Mutating a minibinder against an Ada metal-binding domain protein

The target is an Ada DNA repair metal-binding domain-containing protein from Actinomycetes.

Target sequence: MTWTLTAADGSTYESPTPGTYGGNRRQGVYGTLSCGVARDQRRRFPETMRAHRVFFADEETASAAGLRPCGSCLPDAYRAWKQRRGQ

Starting binder sequence: SLAAIAREARSVLDDVAEKGITLLHDRRGDPRAIHRVLDKAKAAQGIKSPREFLRVVKSLLRQINALIRAADQ

Predicted starting complex, target first:
Amino acid sequence: MTWTLTAADGSTYESPTPGTYGGNRRQGVYGTLSCGVARDQRRRFPETMRAHRVFFADEETASAAGLRPCGSCLPDAYRAWKQRRGQ
Amino acid sequence: SLAAIAREARSVLDDVAEKGITLLHDRRGDPRAIHRVLDKAKAAQGIKSPREFLRVVKSLLRQINALIRAADQ
Repeated sequence: MTWTLTAADGSTYESPTPGTYGGNRRQGVYGTLSCGVARDQRRRFPETMRAHRVFFADEETASAAGLRPCGSCLPDAYRAWKQRRGQ
Repeated sequence: SLAAIAREARSVLDDVAEKGITLLHDRRGDPRAIHRVLDKAKAAQGIKSPREFLRVVKSLLRQINALIRAADQ
């Protein structure tokens, strides 16, 4: 059994282990697999949310792929990201 | 055509949802107001008339854009 993950360059690959971060490529946001915002909005908009859902092995990969952290489930990473963007 | 109107309405709905969800991710703006708009957007998916659907989601787009502007104050 394999999981489809997204690499730093945005390409997909098959992994023997599941990802540890989830994201939405259209929104440009990644978060934990238990992110409450993402879970609740998948219930509200299953088609919209499913269309661009991606998974990453780690946070560094998600960031390298161009996504930024969720301010709700990853508040410290989000704050650091905002500080860098302000530069 | 009615099909083109329905496709446009779906696109506007997705824009409303994505904007509202992004505000929630960022913890920006008034969450109660954002959730009210998103609940109406979810309910709008049940509208059968393509013209009514488009009209409703365009109104919701104006509302979510206003919430974004208010959050940026």

All structures and binding effects described here are computed by a model, not measured.

Round 1. What do I21E and D26N do to the starting binder? Its I21 packs on target Q41, while D26 forms a salt bridge with target R68 and rests against Y78. Result: Predicted binding is reduced, so the start remains the running best. E21 reaches target Q27, Q41 and M49, but N26 keeps only a hydrogen bond to R68. Losing the charge pair may outweigh the added contacts.

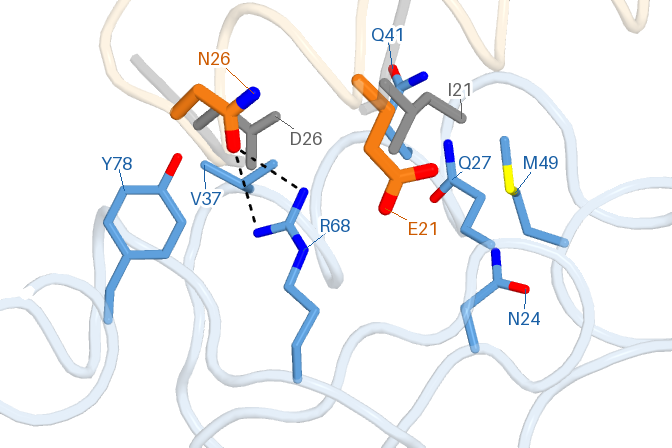
I21E and D26N near target Q41, R68 and Y78, with old side chains gray, new ones orange and target residues blue. Here and below, any dashes link polar atoms that lie close in one sampled model; a bond that most other predictions lack is treated as absent in the text.

Round 2. How do L24W and D39G fare? Binder L24 packs on target V37, and D39 pairs with target R44. Result: The predicted effect is strongly negative. W24 touches target V37 and D40, while G39 has no lasting contact. Glycine gives up the salt bridge and may also loosen the binder's second helix.

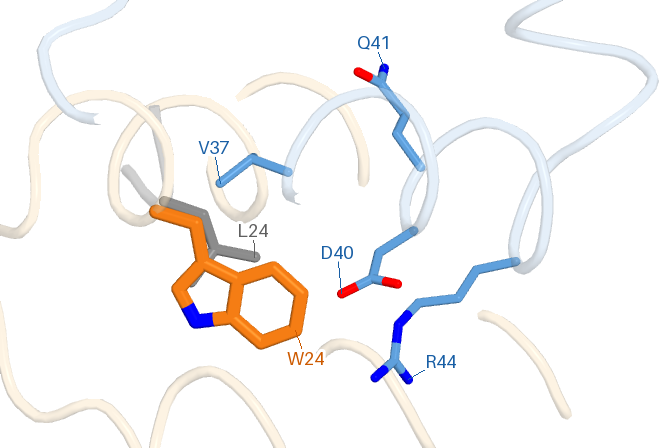
L24W with target V37, D40, Q41 and R44.

Round 3. What follows from A3R and K42E? Binder A3 makes no steady contact, and K42 lies against target R44. Result: Predicted binding is improved, and this becomes the running best. R3 also stays clear of the target, but E42 packs on target R44 and F45 and forms a salt bridge with R44. Replacing likely repulsion with attraction is a plausible reason.

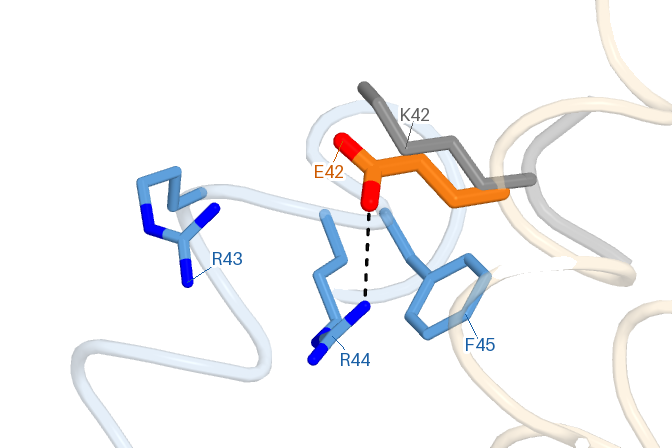
K42E with target R43, R44 and F45.

Round 4. What happens with E18R and L24E? Binder E18 packs on target R26 and Q27, forming a salt bridge with the first and a backbone hydrogen bond with the second. L24 touches target V37. Result: Predicted binding is greatly reduced. The model cannot place the binder with confidence. Arginine may repel R26, and glutamate is probably a poor partner for nonpolar V37.

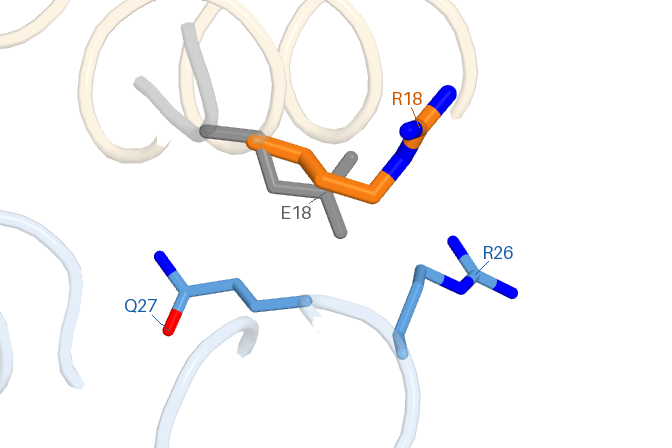
E18R with target R26 and Q27.

Round 5. What is the effect of H25V with H35Q? Binder H25 sits against target V29, V37 and C70, its backbone bonded to those of G71 and S72. H35 hydrogen-bonds to target R44. Result: The predicted effect is negative and large. No reliable complex emerges. Short, branched valine may fit the H25 site badly, though either mutation could be responsible.

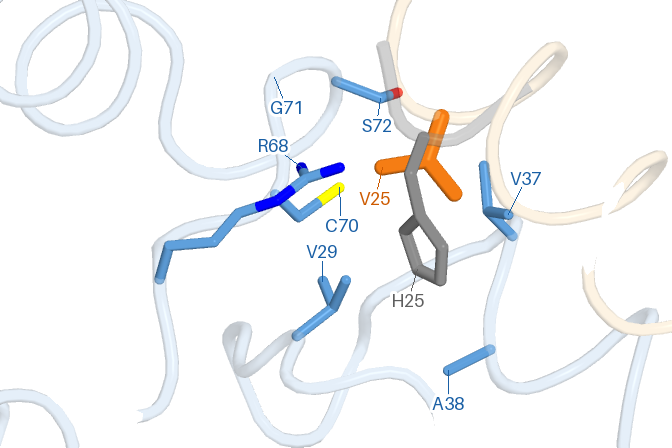
H25V overlaid on the earlier design's pose, with target V29, V37, C70, G71 and S72.

Round 6. How does the binder respond to D26Q and A41I? Its D26 engages target R68 and Y78, and A41 packs on target F45. Result: Predicted binding is sharply reduced, and the binder's position becomes uncertain. Glutamine cannot form the salt bridge, and isoleucine may crowd F45.

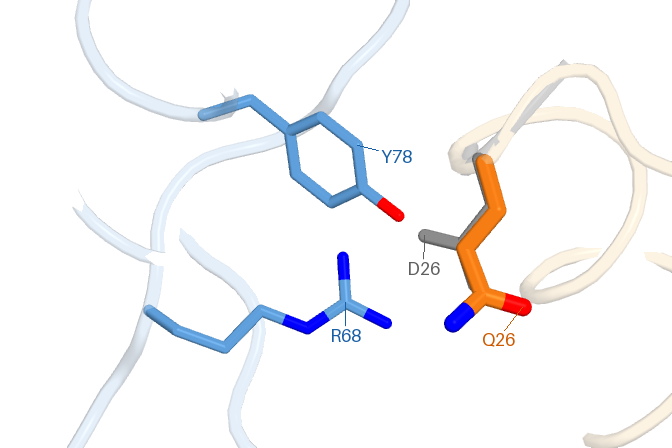
D26Q overlaid on the earlier design's pose, with target R68 and Y78.

Round 7. What comes of I21S and H35Y? Binder I21 leans on target Q41, and H35 bonds to target R44. Result: The pair has a strongly negative predicted effect. With no dependable model of the complex, contacts cannot show whether the smaller serine or the larger tyrosine is the cause.

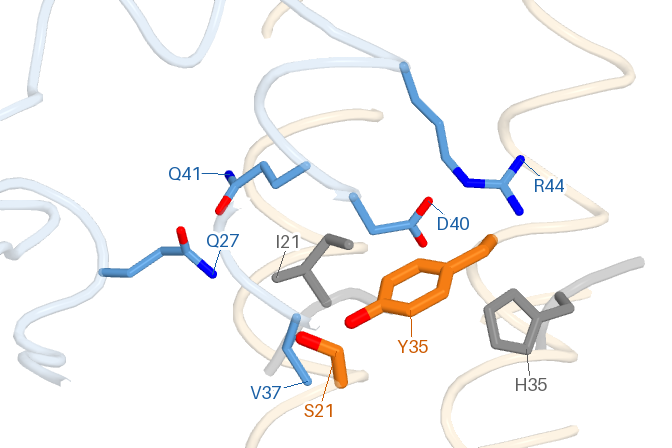
H35Y and I21S overlaid on the earlier design's pose, with target Q41 and R44.

Round 8. What do D39V and E42Y change? Both binder acids form salt bridges with target R44, and E42 also packs on R44 and F45. Result: Predicted binding is much reduced. Y42 preserves the packing, but V39 only grazes R44. Removing both negative charges beside this arginine is the likely cost.

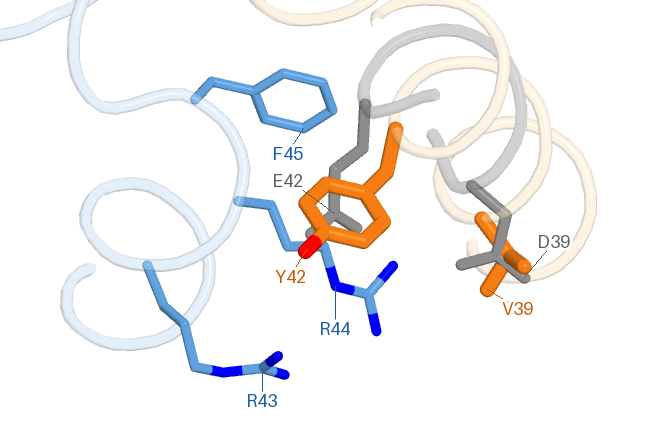
E42Y and D39V with target R43, R44 and F45.

Round 9. How do L38E and E42L compare with the running best? Binder L38 packs on target F45, while E42 touches F45 and pairs with R44. Result: A large negative effect is predicted, and the model finds no convincing placement. The swap probably sets a charge against the aromatic ring while taking one away from the arginine.

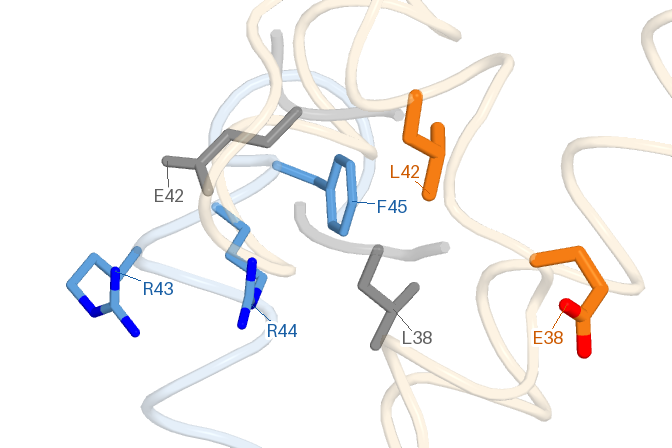
E42L and L38E overlaid on the earlier design's pose, with target R43, R44 and F45.

Round 10. What about A17V, E18F and I21L? Binder A17 touches target F45, E18 engages R26 and Q27, and I21 touches Q41. Result: Predicted binding is heavily reduced. V17 still meets F45 and L21 adds target V37, but F18 packs only on Q27. Binder D15 takes over the pairing with R26, and H35 loses its bond to R44. The new nonpolar groups may not repay the lost polar contacts.

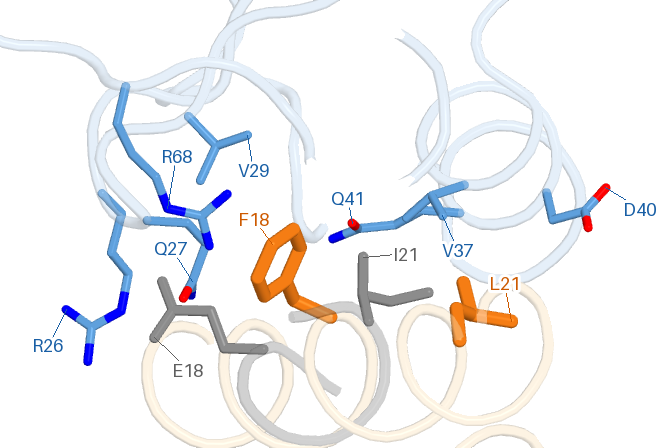
E18F and I21L with target R26, Q27, V37 and Q41.

Round 11. What does E42K do alone? Binder E42 packs on target R44 and F45 and forms a salt bridge with R44. Result: The predicted effect is negative, and the round 3 design stays. K42 merely lies against R44, although binder H35 gains a backbone bond to that arginine. Since binder R3 is still present, this reversal suggests that the glutamate contributed to the gain in round 3.

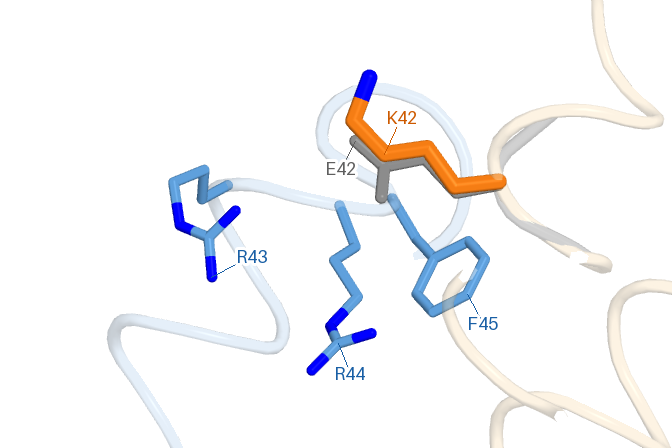
E42K with target R43, R44 and F45.

Round 12. What happens with L38V and Q45F? Binder L38 and Q45 both pack on target F45, and Q45 hydrogen-bonds to the backbone of target R44. Result: Predicted binding is greatly reduced, with no trustworthy arrangement of the two chains. Valine may fall short of the ring, and phenylalanine cannot supply the hydrogen bond.

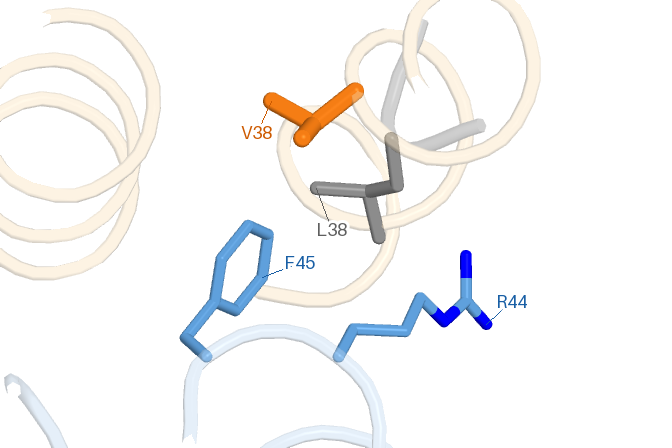
L38V with target R44 and F45.

Round 13. How do H35E and A41Y fare? Binder H35 bonds to target R44, and A41 touches target F45. Result: The predicted effect is strongly negative, and the docking is again uncertain. Glutamate might be expected to suit R44, so crowding by tyrosine is a reasonable suspect, but the pair does not separate the causes.

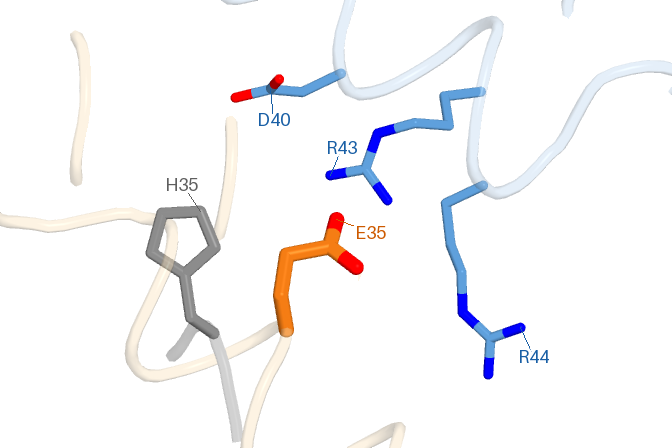
H35E with target D40, R43 and R44.

Round 14. What does I21S do by itself? Binder I21 packs on target Q41. Result: Predicted binding is improved, giving a new running best. S21 keeps that contact and adds a hydrogen bond to Q41, although binder E42 loses its salt bridge with target R44. A small hydroxyl seems to suit the glutamine's amide. The loss in round 7 therefore points to H35Y or to the combination.

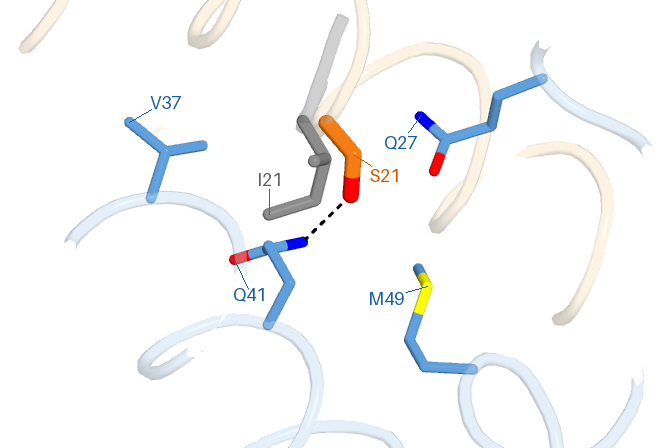
I21S with target Q27, V37, Q41 and M49.

Round 15. What follows from E18Y, R27K and E42P? Binder E18 engages target R26 and Q27, and loop residue R27 touches target S72. E42 now pairs with target R43 and packs on R44 and F45. Result: The predicted effect is positive, and all three mutations join the running best. Y18 gives up the salt bridge but retains the other contacts, packs on target T48 and M49, and hydrogen-bonds to the T48 backbone. K27 adds target G71, while P42 only brushes R44. Elsewhere, binder L13 meets target F45, and A17 and D26 gain hydrogen bonds to target Q41 and Y78, respectively. The tyrosine's reach may explain the gain, but no mutation is isolated here.

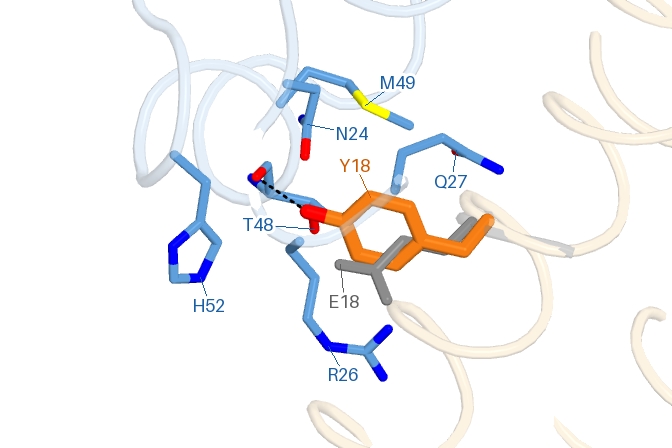
E18Y with target R26, Q27, T48 and M49.

Round 16. What is the effect of R10N and Y18I? Binder R10 forms a salt bridge with target E47, and Y18 spans target R26, Q27, T48 and M49. Result: Predicted binding is much reduced. The binder shifts, and N10 has no steady partner. I18 packs on target Q27, Q41, F45, T48 and M49 but makes neither of the tyrosine's hydrogen bonds. Lost polar anchors probably outweigh the new packing.

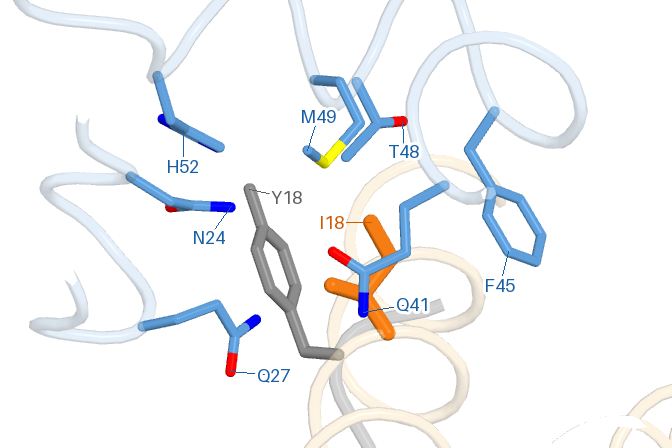
Y18I with target Q27, Q41, F45, T48 and M49.

Round 17. What does Y18F do alone? Binder Y18 lays its ring along target R26, Q27, T48 and M49 and bonds to the T48 backbone. Result: The predicted effect is negative and large, and the binder can no longer be placed confidently. Only the hydroxyl has been removed, which suggests that its hydrogen bond is an important anchor.

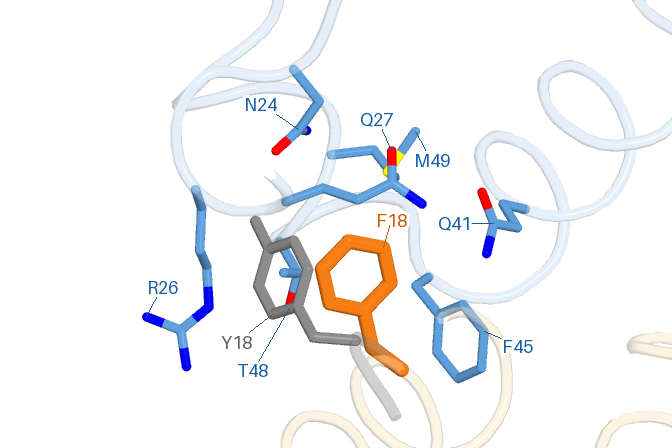
Y18F with target R26, Q27, T48 and M49.

Round 18. What comes of L24S, H25N and L38W? Binder L24 touches target V37, H25 packs on V29, V37 and C70, and L38 on R44 and F45. Result: Predicted binding is strongly reduced, so the round 15 design stays. N25 keeps C70 and the backbone bonds to target G71 and S72, and adds hydrogen bonds to Q27 and Q41. S24 bonds to S72 through backbone, and W38 adds packing on Q41. Neither S24 nor N25 covers the target valines, however, and that lost nonpolar contact may be the cost.

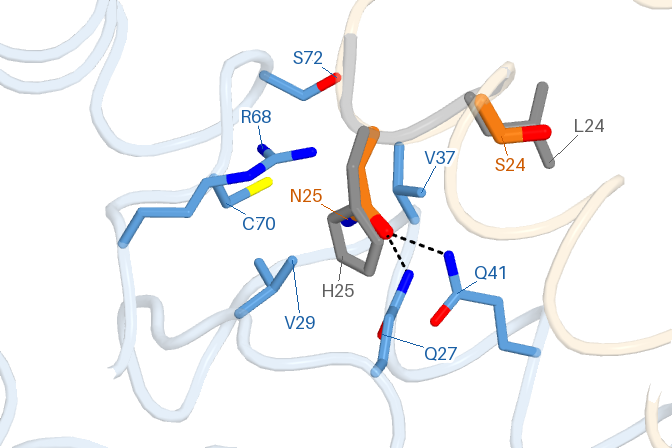
H25N and L24S with target Q27, V29, V37, Q41, C70 and S72.

The best design overall comes from round 15 and carries A3R, E18Y, I21S, R27K and K42P relative to the start. Its predicted binding is greatly improved, and its interface is modelled with confidence.

Final binder sequence: SLRAIAREARSVLDDVAYKGSTLLHDKRGDPRAIHRVLDKAPAAQGIKSPREFLRVVKSLLRQINALIRAADQ

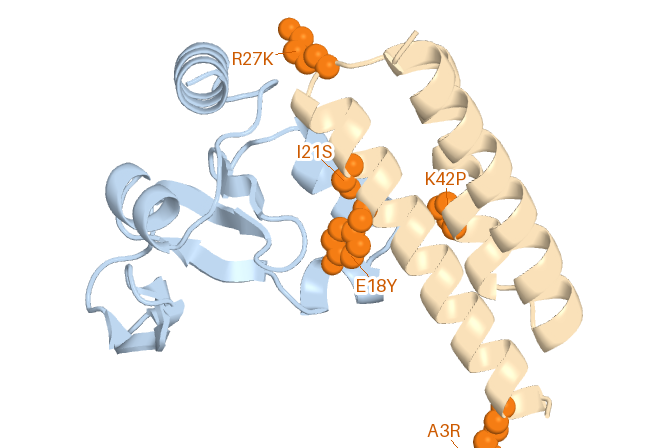
The whole final complex, with the target pale blue, the binder pale orange and side chains that differ from the start as orange spheres.

What does this target want from a binder? The clearest preferences in the predictions are for tyrosine at binder position 18, with its hydroxyl reaching the target T48 backbone, and for serine at 21, bonded to target Q41.

The other preferences rest mostly on combined mutations and are less certain. The predictions favor binder L24 and H25 over the patch formed by target V29, V37 and C70, and leucine at 38 with small alanines at 17 and 41 around target F45. They also favor complementary charges: binder R10 for target E47, D26 for R68 and D39 for R44. Binder H35 and Q45 supply further hydrogen bonds to target R44. At binder position 42, glutamate does better than lysine, though the best design manages with proline.

The predictions argue against removing the hydroxyl at 18, neutralizing the acids at 26 and 39, enlarging 41, or putting polar groups in place of the leucines at 24 and 38.